The target is a YCII-related domain-containing protein.

Target sequence: MRVMVMIEGAGADEDKIAPTEEMLAAMGAYNEELVNAGIMLDGQGLKPTSAGARLVFEGGTTSVVDGPFTESKEIIAGFWLWEVSSLEEAVEWAKKCPVDPDSGLRQVLELRPIFEAEDFGDEFTPELREKEAALAERIREQHPNG

Starting minibinder: SRRRFTFSEAFAYSIQQGQLELLLRRMPPEVAAEPRRLLREYEEALRKAGRDPRYRERAIEIAERLAAAEGIPPEFARKAREMLEFLRRQ

In silico complex, binder last:
């Protein structure tokens, strides 16, 4: 099963904690362990919301709102995609993530299982599955491995 | 600046390090050997930098070599440069 692992930023409290180079090295070693175990499929760090935008579709109107999003309490700073046998396995891997126990800040990793084909009912017909497979092939052709 | 890394920044950059490792696994082993060795040395230099500032300069030097390594994909070089830029801002 695939799981998205979301890293929440601390918002206004991020300046109260400053991870050291030693913490960065521990995090790097953790990521190497995830890759070596075949757990890590992908992952990205995200720029601050000040570099982002939102589109809001409401009542037939579309509006574009530039960042920052100061009202948001669950700012995502990065994510992983993991391949695991169960959510319980993902939780055990997540417990190994290097954190500073003395930070005094609330640190959150949110684990969310990703939909797989078997999670869909008969409304996901053979015709729709074939269409999705053809689209996925076109995407791979447009973005070949470098 | 005396500002170190925030929690969010530390996670974001650690994920980029994992992306470098994934890219190396897609490369022929003979091409990946030196960049993989440099990544391990980078992590060790960072671990030592908390107790000896000279290892922070060593980590920066290694990140520069990663970004300039021969035969690496442009995506690898770009991510190594992002990692380098992050360290220099601190």
């Amino acid at each position: 099963m695939r799981v998205m692992v979301m890293i929440e930023g601390a918002g206004a409290d991020e300046d109260k904690i400053a991870p050291t180079e030693e913490m960065l090295a521990a995090m790097g070693a953790y990521n190497e362990e995830l890759v070596n175990a075949g757990i890590m499929l992908d992952g990205q760090g995200l720029k601050p919301t000040s570099a982002g935008a939102r589109l809001v579709f409401e009542g037939g109107t579309t509006s574009v709102v530039d960042g920052p999003f100061t009202e948001s309490k669950e700012i995502i700073a990065g994510f992983w995609l993991w391949e695991v046998s169960s959510l319980e396995e993902a939780v055990e891997w997540a417990k190994k993530c290097p954190v500073d126990p003395d930070s005094g800040l609330r640190q959150v990793l949110e684990l969310r299982p990703i939909f797989e084909a078997e999670d869909f009912g008969d409304e996901f017909t053979p015709e729709l599955r074939e269409k999705e497979a053809a689209l996925a092939e076109r995407i791979r052709e447009q973005h070949p491995n470098g | 600046s005396r500002r170190r890394f925030t929690f969010s920044e530390a996670f974001a950059y650690s994920i980029q390090q994992g992306q470098l490792e994934l890219l190396l696994r897609r490369m022929p082993p003979e091409v990946a050997a030196e960049p993989r060795r440099l990544l391990r040395e980078y992590e060790e230099a960072l671990r030592k930098a908390g107790r000896d500032p000279r290892y922070r300069e060593r980590a920066i030097e290694i990140a520069e070599r990663l970004a300039a390594a021969e035969g690496i994909p442009p995506e690898f070089a770009r991510k190594a440069r992002e990692m380098l830029e992050f360290l220099r801002r601190q």

Every verdict on binding here, like every structure, comes from a computed prediction of the interface rather than a measurement.

## Step 1: Leucine 22

The substitution L22->F makes a far poorer predicted binder than the starting design, which remains the incumbent. L22, on the binder's first helix, rests against the target's V35 and M40. The variant cannot be placed reliably on the target, so its contacts are unknown, but an aromatic ring may be too bulky for this hydrophobic spot.

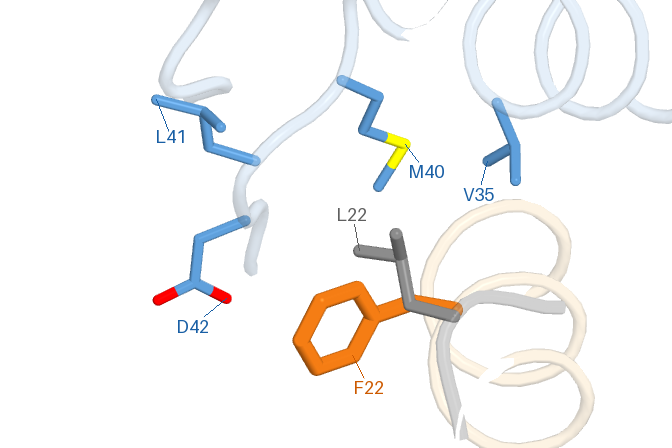
L22->F is overlaid on the earlier pose, with the old side chain gray, the new one orange and target residues V35, M40, L41 and D42 blue. The close-ups each come from a single predicted structure, whose polar contacts are dashed; the text follows the consensus of the predictions, so the two can differ.

## Step 2: Two asparagines

With I15->N and A49->N, the design is a poorer predicted binder. In the incumbent, I15 on helix 1 lies against the target's G43, Q44 and W80, while A49 on helix 2 meets target E21. The variant has no dependable pose. Burying a polar amide at position 15 could be costly, though either substitution may be responsible.

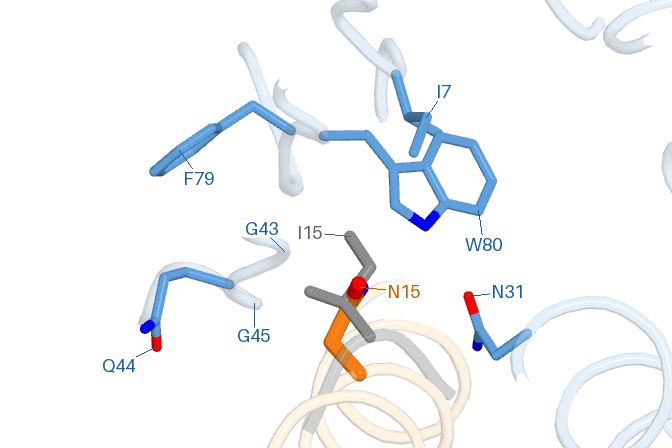
I15->N is shown among target residues including G43, Q44 and W80.

## Step 3: Valine at 15

I15->V leaves predicted binding about the same, and the incumbent stays. The shorter valine still touches the target's G43 and Q44 but no longer reaches W80, and some contacts shift elsewhere. A smaller hydrophobic side chain appears sufficient here.

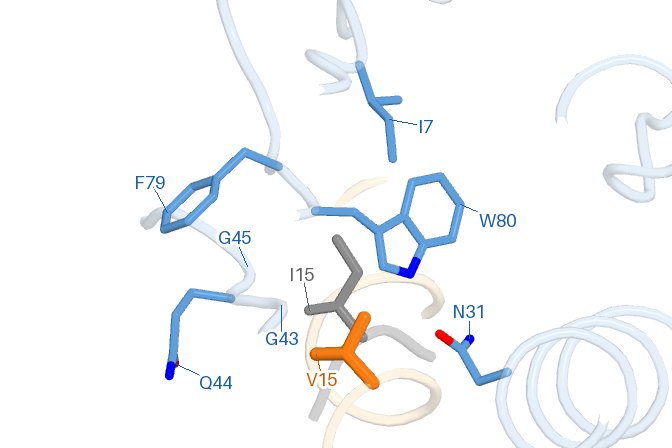
I15->V appears beside the target's G43, Q44 and W80.

## Step 4: Positions 8 and 19

Combining S8->I with Q19->R gives a poorer predicted binder. Both original residues make hydrogen bonds from helix 1: S8 to the target's E14, and Q19 to its D42 and the backbone of G43. Isoleucine lacks serine's hydroxyl, which is a plausible cause, but the variant's placement is uncertain and the two effects cannot be separated.

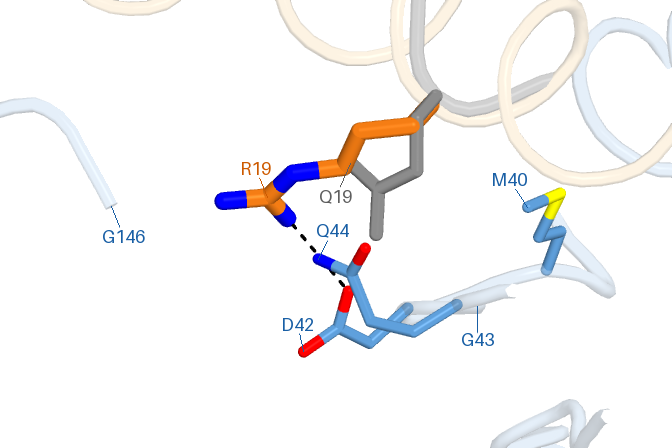
Q19->R is drawn with target residues M40, D42, G43 and Q44.

## Step 5: Positions 8 and 12

S8->L and A12->W together yield a poorer predicted binder. A12, also on helix 1, sits against the target's G45 in the incumbent. No trustworthy pose shows where the tryptophan goes, but position 8 again loses the hydroxyl that bonds to target E14.

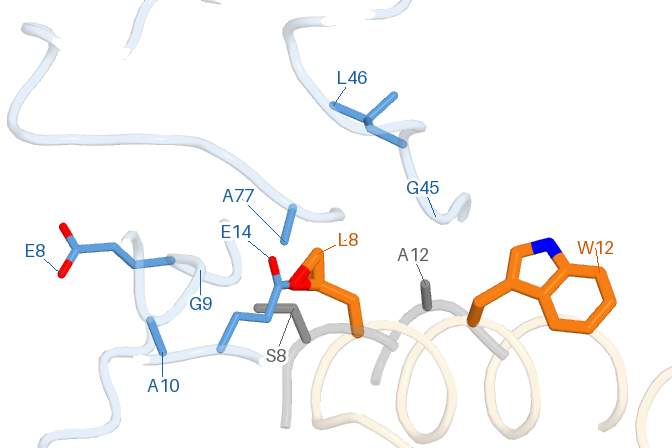
S8->L and A12->W are shown with target residues including E14 and G45.

## Step 6: Positions 12 and 19

The pair A12->W and Q19->N makes an equally good predicted binder, or nearly so, and is not kept. W12 retains the contact with target G45, while N19 bonds to the target's G43 backbone but lets go of D42. Since tryptophan is tolerated here, S8->L becomes the likelier cause of the loss in step 5.

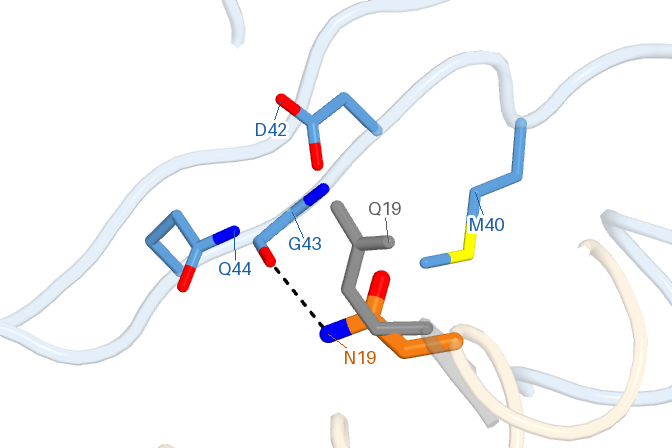
Q19->N sits near the target's M40, D42, G43 and Q44.

## Step 7: Serine at 15

On its own, I15->S produces a poorer predicted binder. Its contacts cannot be modelled with confidence, but a small polar serine probably cannot replace isoleucine against the target's G43, Q44 and W80. Alongside the valine and asparagine variants, this suggests that position 15 needs a hydrophobic side chain.

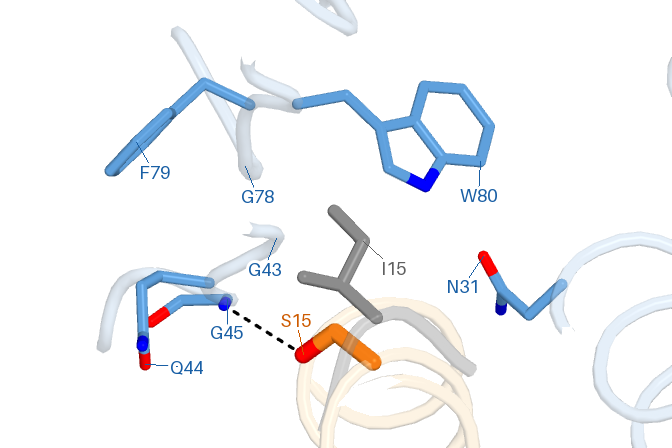
I15->S is pictured with target residues including G43, Q44 and W80.

## Step 8: Threonine 6

T6->S makes little difference to predicted binding and is set aside. T6, in the loop before helix 1, touches and hydrogen-bonds to the target's E14, whereas serine only grazes E14 and D15. That hydrogen bond seems dispensable.

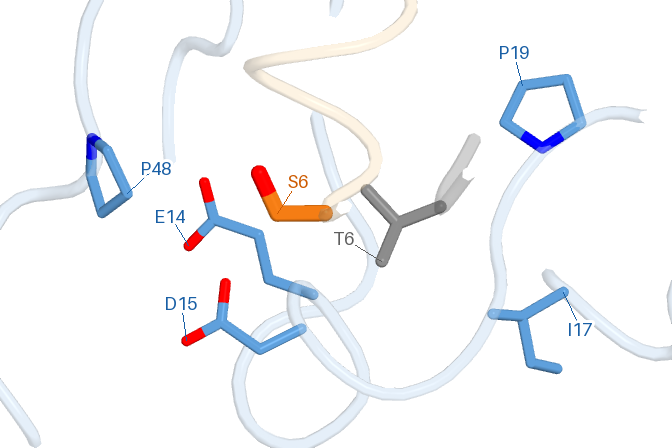
T6->S is shown by the target's E14, D15, I17 and P19.

## Step 9: Arginine at 46

After L46->R, the design is a comparable predicted binder, so the incumbent holds. L46 on helix 2 leans on the target's E21 and L24, and arginine replaces that packing with a salt bridge to the same glutamate. The gain and loss may roughly cancel.

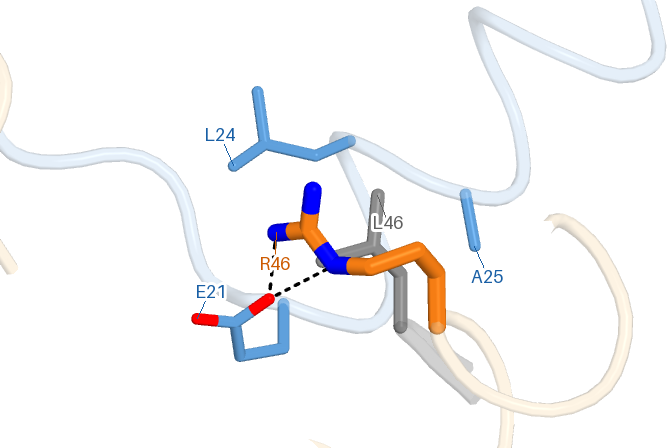
L46->R appears with target residues E21, L24 and A25.

## Step 10: Positions 13 and 19

Y13->F with Q19->K gives a better predicted binder, which becomes the incumbent. Position 13 on helix 1 has no consistent target contact before or after. K19 forms a salt bridge with the target's D42 in place of glutamine's hydrogen bonds, and binder Q16 gains a hydrogen bond to target Q44. The charge pairing is an appealing explanation, but neither substitution is tested alone.

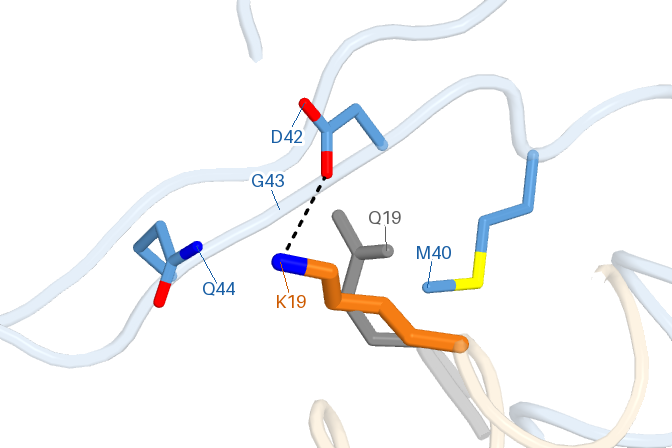
Q19->K is drawn beside the target's M40, D42, G43 and Q44.

## Step 11: Threonine 6 revisited

Applied to the new incumbent, T6->S leaves predicted binding essentially level and is not retained. This time threonine only brushes the target's E14, D15 and P19, while serine settles against E14. Binder I15 also loses touch with target W80. Either small hydroxyl residue seems to serve at position 6.

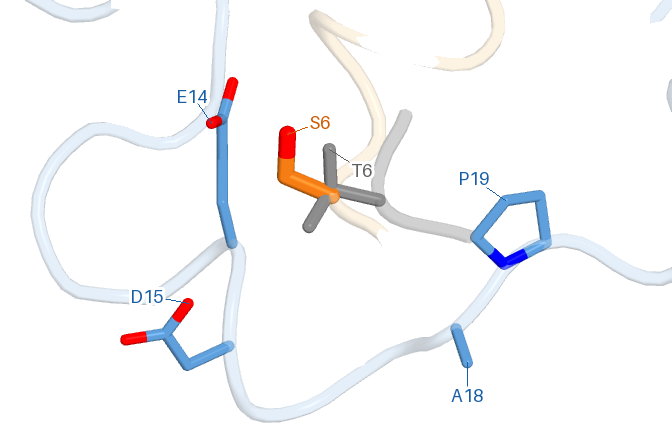
T6->S is shown with target residues E14, D15, A18 and P19.

## Step 12: Positions 5 and 21

F5->V plus E21->F is neither a better nor a poorer predicted binder, and the incumbent stands. In the binder's opening loop, F5 contacts target L24, whereas valine merely skims the target's A18 and P19. On helix 1, F21 removes a negative charge near target E32 and lies against both E32 and V35. A loss in the loop might offset a gain on the helix, or both substitutions might be neutral.

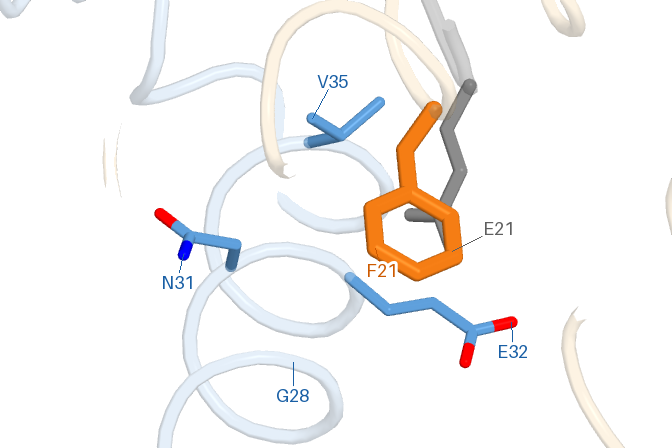
The binder's E21->F appears with target residues G28, N31, E32 and V35.

## Step 13: Proline at 46

A poorer predicted binder results from L46->P. Leucine's packing against the target's E21 and L24 dwindles to a faint contact with that glutamate. Arginine also gives up this packing without harm, so the likelier problem is proline's tendency to distort a helix.

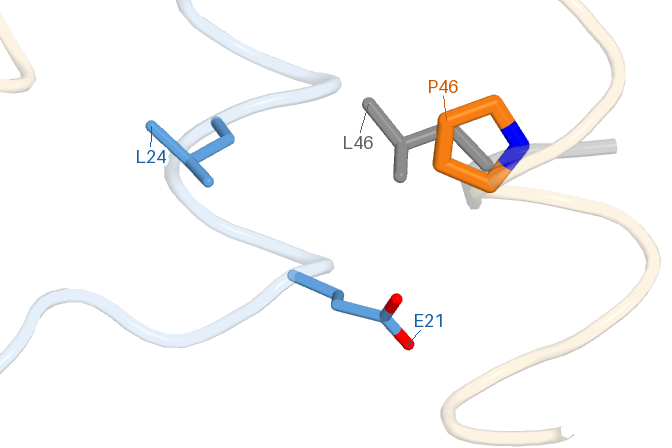
L46->P is pictured next to the target's E21 and L24.

## Step 14: Two glutamates

Together, E21->F and E43->N make a better predicted binder, and both are carried forward. Each of these binder glutamates sits near the target's negatively charged E32. Now F21 rests on target E32 and V35, while N43 on helix 2 touches the target's A25 and G28 and hydrogen-bonds to the A25 backbone. Elsewhere, binder F7 gains contacts with target G9 and A77. Reduced repulsion and added packing may both contribute, though neither substitution can be credited alone.

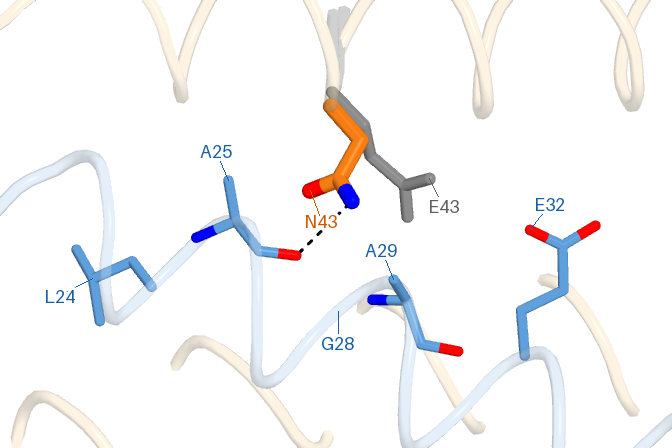
E43->N is shown with target residues L24, A25, G28, A29 and E32.

## Step 15: Tyrosine 42

With Y42->Q, the design is a better predicted binder and takes over as the incumbent. Neither residue at this helix 2 position makes a lasting target contact. Nearby, binder L46 loses its packing against the target's L24 and A25, and binder R51 loses a salt bridge to target E22. The contacts do not explain the improvement.

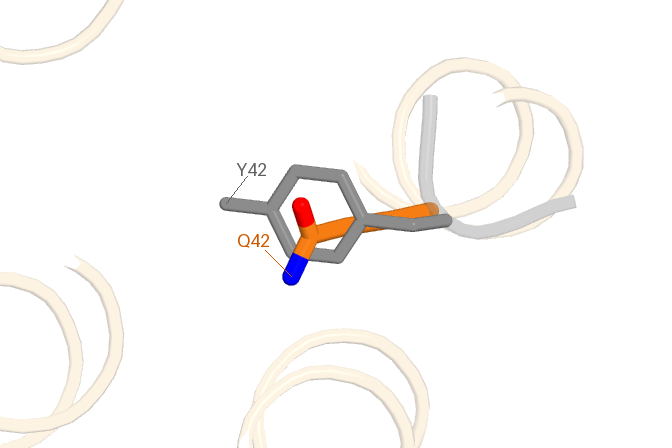
Y42->Q is shown with no target residue close enough to draw.

## Step 16: Positions 5 and 43

F5->M and N43->E give a similar predicted binder, leaving the incumbent in place. Methionine keeps phenylalanine's contact with target L24 but not those with the target's T20 and E21. Where N43 touches target G28, glutamate meets A25 and A29, bonds to the A29 backbone and brings a negative charge back near E32. This cautions against attributing step 14 to the charge at position 43 alone.

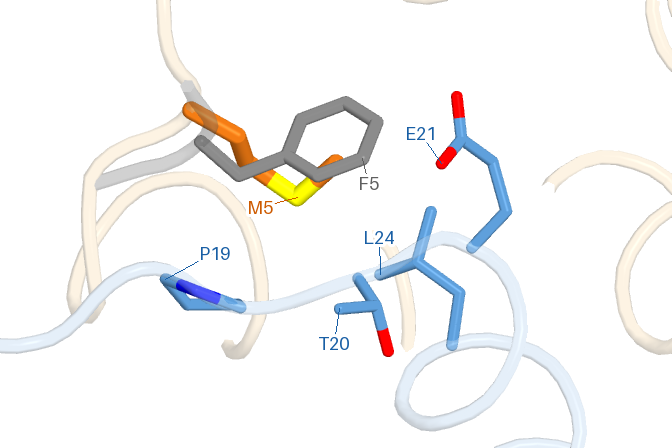
F5->M appears beside target residues P19, T20, E21 and L24.

## What this target wants

The best design comes from step 15 and carries Y13->F, Q19->K, E21->F, Y42->Q and E43->N. It is a far better predicted binder than the start, with a confidently modelled interface.

Final sequence: SRRRFTFSEAFAFSIQQGKLFLLLRRMPPEVAAEPRRLLREQNEALRKAGRDPRYRERAIEIAERLAAAEGIPPEFARKAREMLEFLRRQ

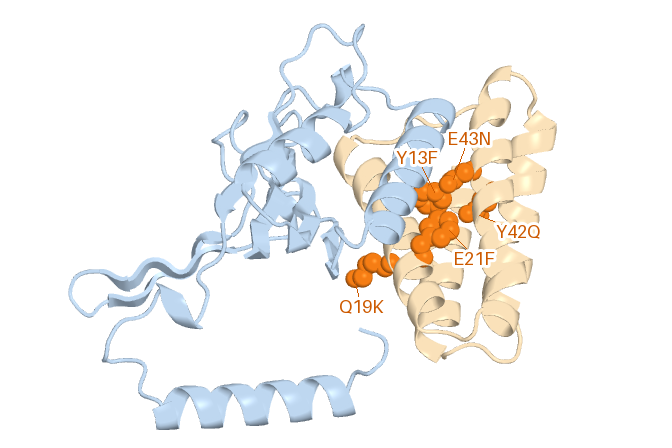
The final complex shows the target in pale blue and the binder in pale orange, with side chains that differ from the start as orange spheres.

The predictions favor an interface carried by a largely hydrophobic face of helix 1. Binder F7 and F11, never varied here, nestle against target residues including I7, P19, M27 and W80. Position 15 suits isoleucine or valine against the target's G43 and Q44, and position 22 prefers leucine to phenylalanine against its V35 and M40.

Around that core, the favored design complements the target's acidic residues: binder S8 hydrogen-bonds to target E14, binder K19 pairs with target D42, and the binder's uncharged F21 lies against target E32. The evidence for all three comes from paired substitutions. Binder positions 5, 6, 12 and 43 appear more permissive, and glutamine is favored over tyrosine at 42 for reasons the contacts leave open.

The predictions argue against a bulky ring at binder position 22, a polar side chain at 15, proline at 46 and, probably, a large hydrophobic residue in place of S8.